# Single substitutions in a minibinder against a Myxococcales tube protein

The binder covers a surface of β-strands and adjoining loops, where aliphatic side chains and prolines lie alongside polar and acidic residues. This surface belongs to the target, a contractile injection system tube protein N-terminal domain-containing protein from Myxococcales. The binder, a 77-residue minibinder, meets it with two helices.

Target sequence: MSIAAGLARPPRCVLVNVLTGEAMECLFNPTQLVEKLQVNWNRLAVPGLSHQVLQFQGTSNRQLAGVEFYLDAFFATQQADASNIMAFRGFLRALTVPPAGTEGVLATAPPRVLVLWPGLLTVECVVASVEFHYRQLAVDGRVLVYTATVTFEEVLDTRVTSEQLRQEVP

Starting binder sequence: SKADERLLRRLMRSIANLSGILARYIEWAQEQAARAPDGTGEISEENQRIIIKLMEILVGLVELLIRAIERIEAENQ

Predicted starting complex, target first:
Amino acid sequence: MSIAAGLARPPRCVLVNVLTGEAMECLFNPTQLVEKLQVNWNRLAVPGLSHQVLQFQGTSNRQLAGVEFYLDAFFATQQADASNIMAFRGFLRALTVPPAGTEGVLATAPPRVLVLWPGLLTVECVVASVEFHYRQLAVDGRVLVYTATVTFEEVLDTRVTSEQLRQEVP
Amino acid sequence: SKADERLLRRLMRSIANLSGILARYIEWAQEQAARAPDGTGEISEENQRIIIKLMEILVGLVELLIRAIERIEAENQ
């Protein structure tokens, strides 16, 4: 849980596990965001031409690449159960594996996550990767500061055209 | 049981937390609608869709809570 309650702060980035409804507000909004769009072209070399012919193959899903979250136990100690900044780590780890089957059928994919960043973007994603860097450890081995670097991949349930993207207003 | 109590408390906290997030998003969306030069103060279609998605998630969480309560009541019979 973030410490945003009772404080005047800019809008916070929120991650929502779409399956369980669990939501985490970031302690600190990430300071940077890379939005990756990959258009795949087949390049055909034709004898006698001074150039290659391009054949469109498709567009990969949008990625929010390398989104870095900072977790700091000293800042978080003012919240209930805040000494355990590992709750956010657990939240992210749960997004990397399928949930247990509840109806006798195993889930085949990790839960989707809604990335809600008011004024910047809102996308429904899956986690493509998570990397934890433990930056400061106590003598007893408790984690005091870490970063989590996450790449999210957008999930689209319907086909989107270039005209629709040109007409969207944020 | 204490495990059941922890589960119910966690679910109720999650419902309260997500409800707060939804409320703040609605307020933000209304502010954006009020600032739109061409708008009539109506929330955009995109923001309406996001609000509906958050509501759907919240309903699912409430359904999880109801199922947990029903299971616990059945075990206490």

All structures and outcomes here are computational predictions, and none comes from an experiment. Each mutant adds one substitution to the best design so far and is compared with that design.

## 1. L54I

Binder L54, in helix 2, rests against target L114. With isoleucine in its place, predicted binding is essentially unchanged, and the starting design is retained. I54 contacts target L116 instead, while binder Y25 loses its contact with that residue. The branched side chain seems to redistribute hydrophobic packing without a net gain.

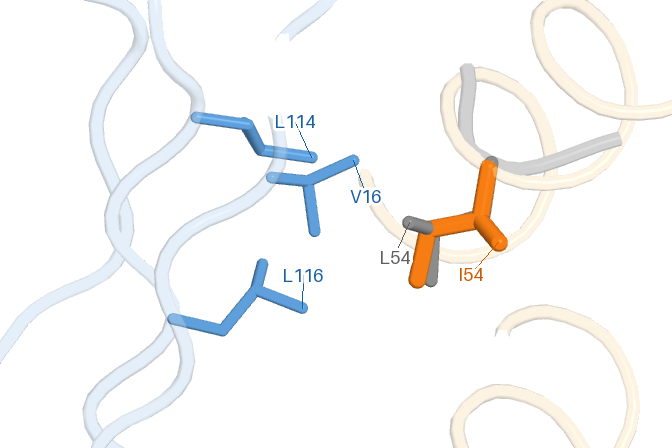
L54I with target V14's neighbour on the strand, V16, and target L114 and L116, showing the old side chain in gray, the new one in orange and target residues in blue. These views use one predicted model apiece and draw its polar contacts as dashes; a bond that most other predictions lack is treated as absent in the text.

## 2. I50T

Threonine replaces I50 of binder helix 2, which lies against target T122. The modelled interaction gets stronger, and I50T is carried forward. T50 hydrogen-bonds to target T122 and touches both T122 and L116, although binder I57 loses contact with target V18. The likely advantage is that threonine adds a hydroxyl while remaining compact and β-branched.

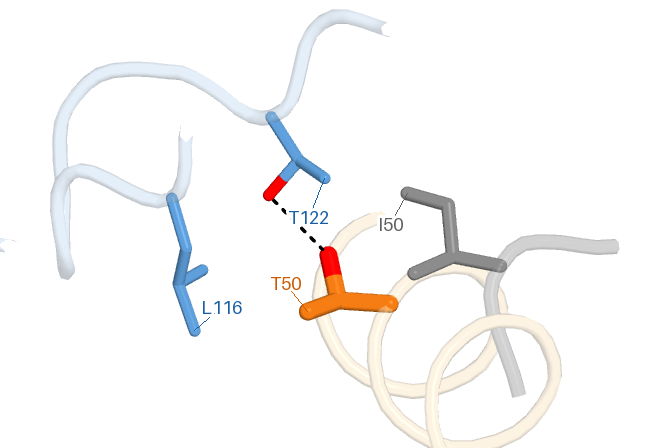
I50T beside target L116 and T122.

## 3. K53R

K53 in binder helix 2 leans on target L114 and forms a salt bridge with target E124. Changing it to arginine is predicted to stabilize the complex, so K53R joins I50T in the best design so far. R53 keeps both interactions, and binder L54 gains contact with target L114. The broad guanidinium group may meet the carboxylate with better geometry.

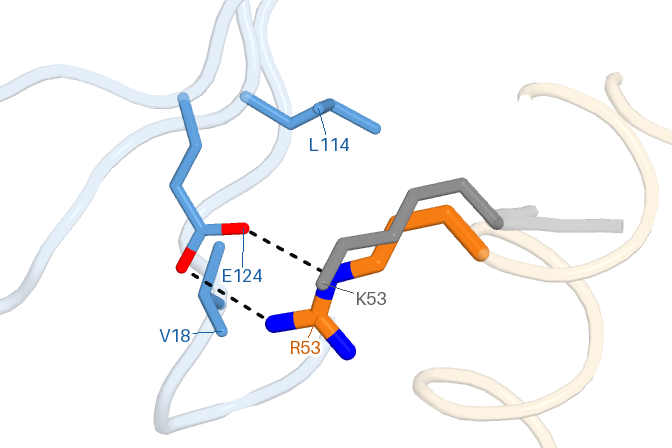
K53R with target V18, L114 and E124.

## 4. Y25Q

This mutant puts glutamine in place of binder Y25, whose ring extends from helix 1 onto target L116 and P118. Predicted binding is reduced, and tyrosine stays. Q25 reaches L116 but not P118, and binder W28 loses contact with target G119. A polar amide is probably a poor cover for this nonpolar patch.

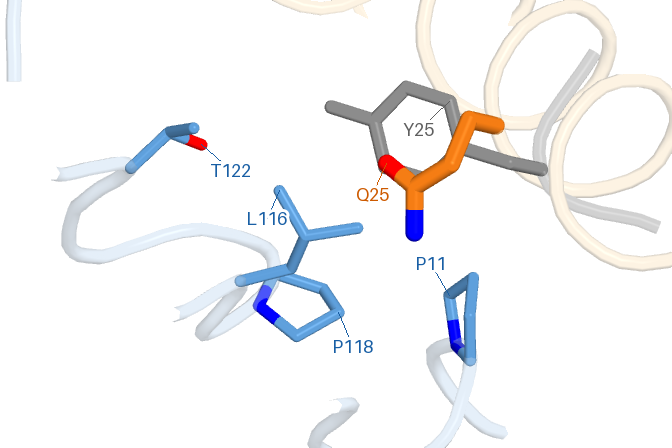
Y25Q among target P11, L116, P118 and T122.

## 5. R35G

Binder R35, in helix 1, donates a hydrogen bond to the backbone of target G6. Substituting glycine leaves the modelled interaction about as strong as before, and the change is not adopted. G35 has no persistent contact with the target, which suggests that this peripheral hydrogen bond contributes little.

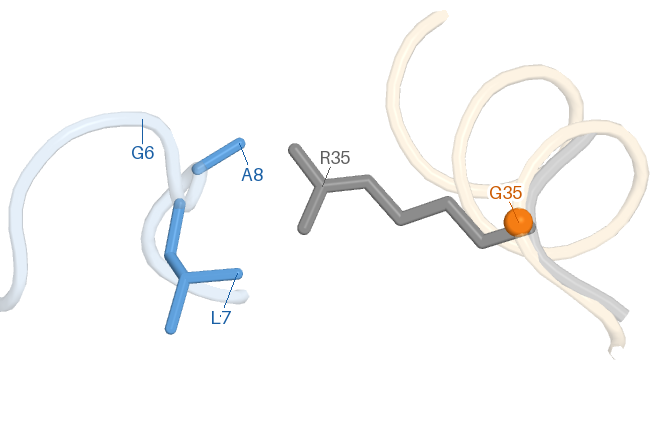
R35G near target G6, L7 and A8.

## 6. T50K

Lysine replaces binder T50, which touches target T122 and hydrogen-bonds to it. The substitution is predicted to destabilize the complex severely, and threonine is kept. The mutant cannot be placed reliably on the target, so its contacts offer no explanation. One possibility is that a long, charged side chain does not fit where threonine does.

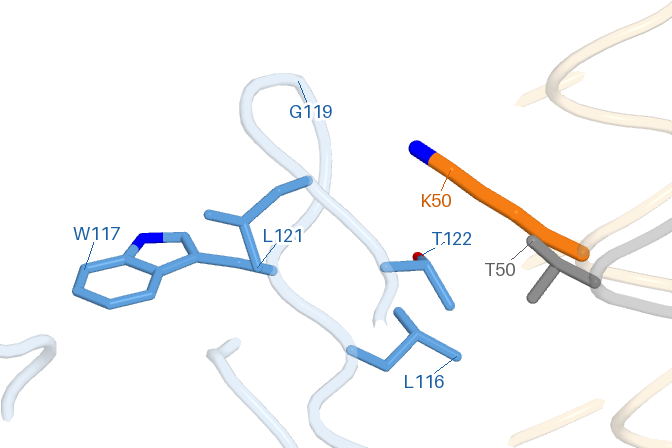
T50K with target L116, W117, G119, L121 and T122.

## 7. L64I

L64 in binder helix 2 only grazes target L19. When it becomes isoleucine, predicted binding stays about the same, and leucine is retained. I64 makes an equally marginal contact with L19, so the branching of the side chain probably matters little at this edge of the interface.

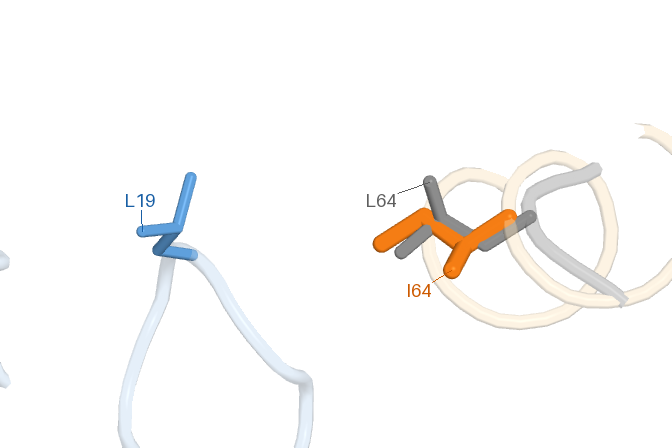
L64I next to target L19.

## 8. R53N

Asparagine takes the place of binder R53, which lies along target L114 and pairs with target E124. The modelled interaction gets much weaker, so arginine remains. N53 hardly reaches either residue, and the salt bridge is gone. The position appears to need length and positive charge, although this substitution removes both and cannot separate their effects.

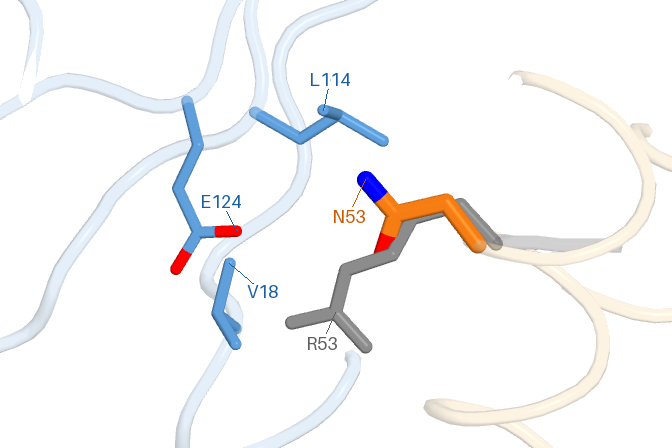
R53N with target V18, L114 and E124.

## 9. N17F

Binder N17, in helix 1, forms a hydrogen bond with the backbone of target A23. Phenylalanine here reduces predicted binding and is not carried forward. Its ring rests on A23 but has no group able to replace the amide's hydrogen bond. Covering this strand's backbone without supplying a polar partner is the likely cost.

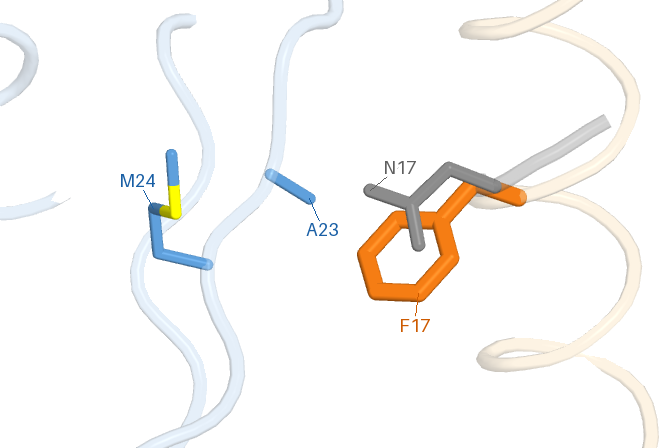
N17F beside target A23 and M24.

## 10. L64Y

Binder L64, in glancing contact with target L19, is changed to tyrosine. The predicted stability of the complex is much the same, and the best design so far stands. Y64 finds no lasting contact with the target. Together with L64I, this suggests that the position contributes little in this design.

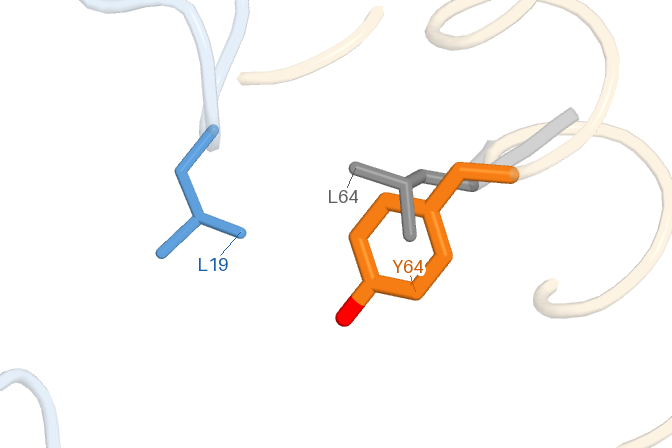
L64Y next to target L19.

## 11. I57L

I57 of binder helix 2 sits on target V16 and V18. Exchanging it for leucine leaves predicted binding about level, and isoleucine is kept. L57 covers the same valines, though binder L54 loses contact with target L114. An aliphatic side chain of equal volume apparently serves this hydrophobic patch about as well.

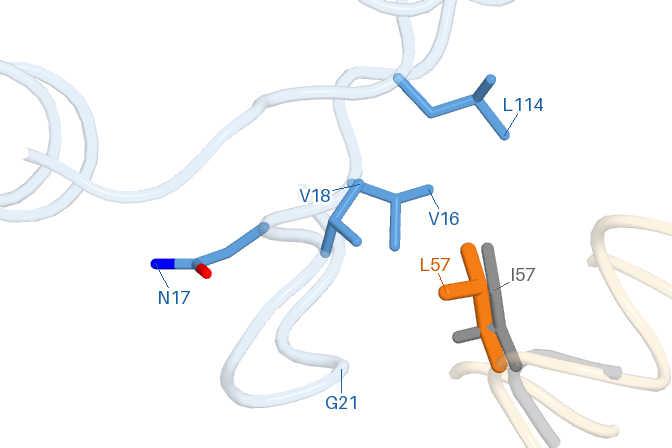
I57L among target V16, N17, V18, G21 and L114.

## 12. W28I

Isoleucine replaces W28 of binder helix 1, which spans the target loop residues P11, P118 and G119. Predicted binding is sharply reduced, and tryptophan stays. I28 touches only P11. Binder Y25 also loses target L116, while binder L54 shifts from target L114 to L116. A short, branched side chain probably cannot bridge these loops as a broad ring does.

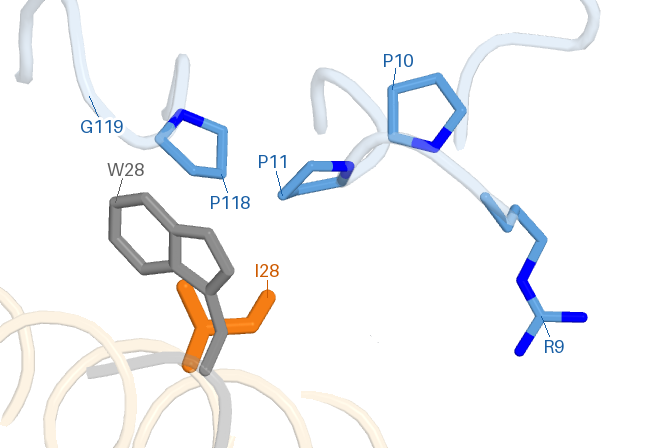
W28I with target R9, P10, P11, P118 and G119.

## 13. T50Y

Binder T50, the hydrogen-bonding partner of target T122, becomes tyrosine. The modelled interaction gets far weaker, and the mutant is set aside. Y50 still contacts T122 but makes no hydrogen bond to it. Its hydroxyl likely sits too far from the binder backbone, and both this result and T50K are consistent with limited room at the site.

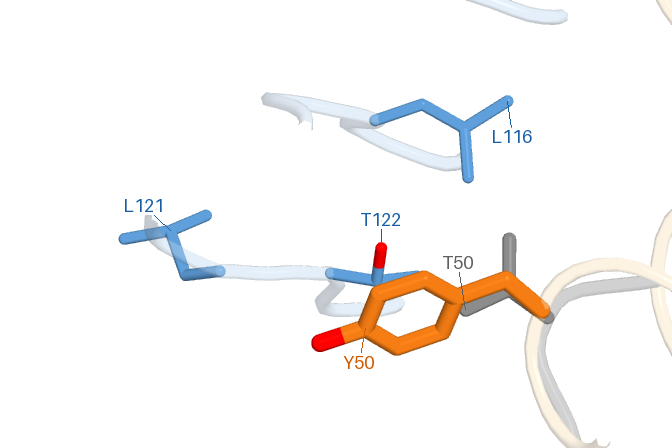
T50Y beside target L116, L121 and T122.

## 14. Y25M

Methionine is substituted for binder Y25, which covers target L116 and P118. Predicted binding is roughly unchanged, so tyrosine is retained. M25 holds P118 but not L116, and target P11 now contacts binder R24 instead of W28. Since glutamine keeps only L116 and fares worse, nonpolar contact with P118 may matter more than an aromatic ring.

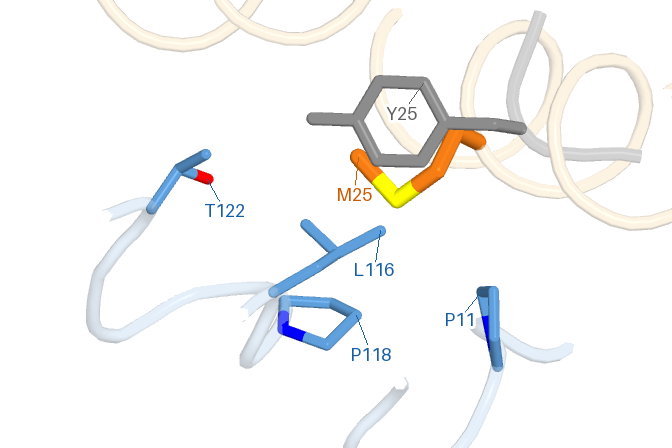
Y25M among target P11, L116, P118 and T122.

## 15. W28F

Binder W28, lying across target P11, P118 and G119, is changed to phenylalanine. The complex is predicted to be about equally stable, and the best design so far keeps tryptophan. F28 preserves all these contacts. The contrast with isoleucine suggests that a flat aromatic face, a common partner for proline rings, is the important feature.

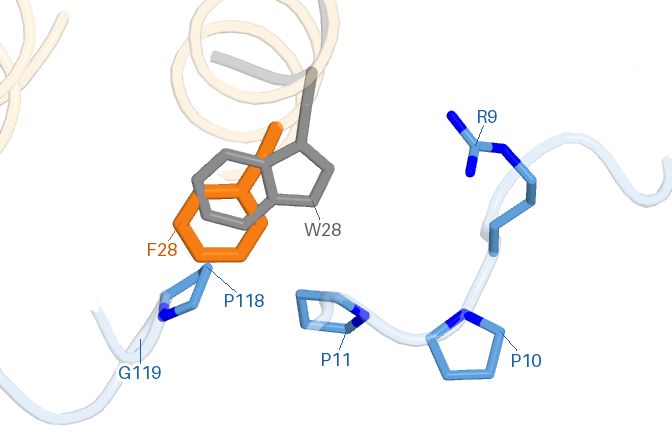
W28F with target R9, P10, P11, P118 and G119.

## 16. I57M

In this mutant, methionine replaces binder I57 over target V16 and V18. The change is predicted to destabilize the complex and is not adopted. M57 touches both valines and extends to target L114, which loses its contact with binder L54. The longer, more flexible chain may compete with its neighbour, but I57L loses the same L54 contact without penalty, so that loss alone is not an explanation.

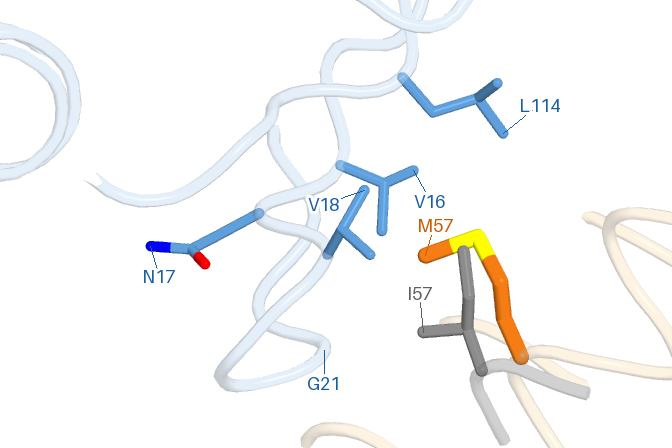
I57M among target V16, N17, V18, G21 and L114.

## 17. L61S

L61 in binder helix 2 rests against target G21. With serine here, predicted binding is greatly improved, and L61S is carried forward with I50T and K53R. S61 itself only brushes target T20 and G21. In helix 1, however, binder S14 gains hydrogen bonds to the backbone of target G21 and E22, and binder L18 now touches G21. Removing the bulky leucine plausibly lets this stretch of the target settle against helix 1.

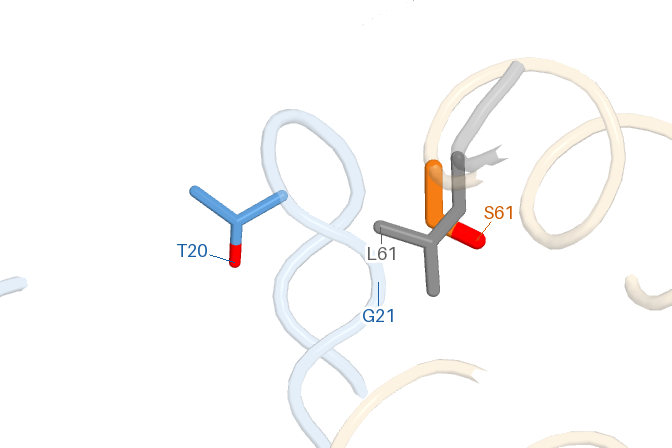
L61S beside target T20 and G21.

## 18. S14D

Aspartate replaces binder S14, which hydrogen-bonds to the backbone of target G21 and E22. The modelled interaction holds about steady, and serine is kept. D14 loses those bonds and lies against E22, bringing like charges together. The contacts do not explain this tolerance, which cautions against crediting the gain from L61S to the S14 hydrogen bonds alone.

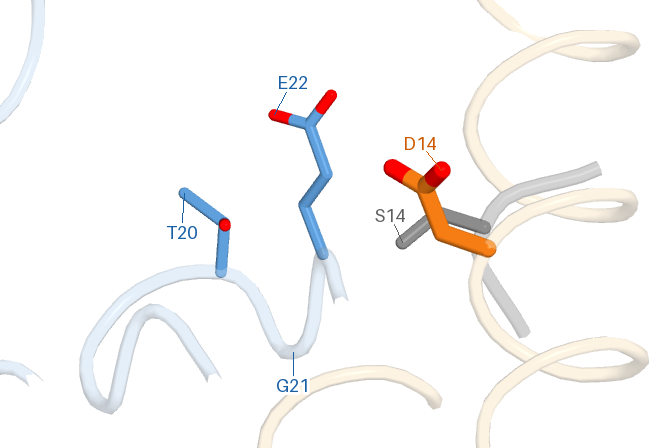
S14D with target T20, G21 and E22.

## The final design

The best design overall carries I50T, K53R and L61S. Its predicted binding is much improved over that of the starting design, and its interface is modelled with confidence.

Final binder sequence: SKADERLLRRLMRSIANLSGILARYIEWAQEQAARAPDGTGEISEENQRTIIRLMEILVGSVELLIRAIERIEAENQ

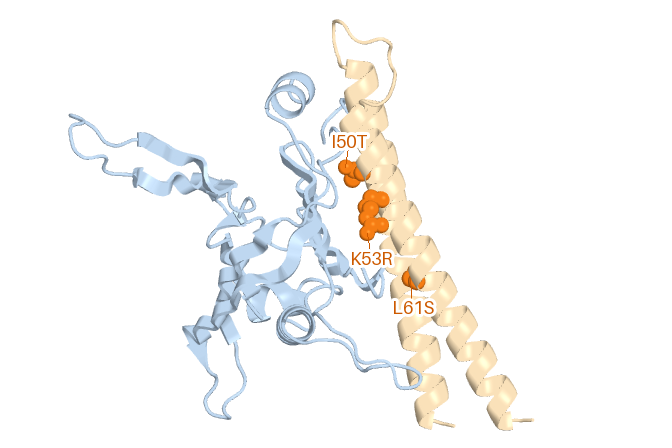
The whole final complex, with the target in pale blue, the binder in pale orange and the side chains that differ from the start as orange spheres.

## What the target wants from a binder

On binder helix 1, the predictions favor an aromatic residue at position 28, tryptophan or phenylalanine, to span target P11, P118 and G119. They also favor tyrosine or methionine at 25, against target P118, and asparagine at 17, for the backbone of target A23. In the final model, binder L18 and I21 cover target V16 and V14, while binder R10 and R24 pair with target E22 and E25, though no mutant tests these binder positions.

On helix 2, the preferred residues are a compact hydrogen-bonding threonine at 50, facing target T122, and arginine at 53, reaching target L114 and E124. Isoleucine or leucine suits position 57, over target V16 and V18. At 61, a small serine is strongly favored over leucine despite making little contact itself. Binder positions 14, 35, 54 and 64 tolerate the few substitutions tried.

The predictions weigh most heavily against long or bulky side chains at binder position 50, a short neutral one at 53, loss of the ring at 28 and leucine at 61. Smaller penalties follow phenylalanine at 17, glutamine at 25 and methionine at 57. Overall, they favor nonpolar cover for the target's prolines and aliphatic residues, polar partners of suitable length around that patch, and room near target G21.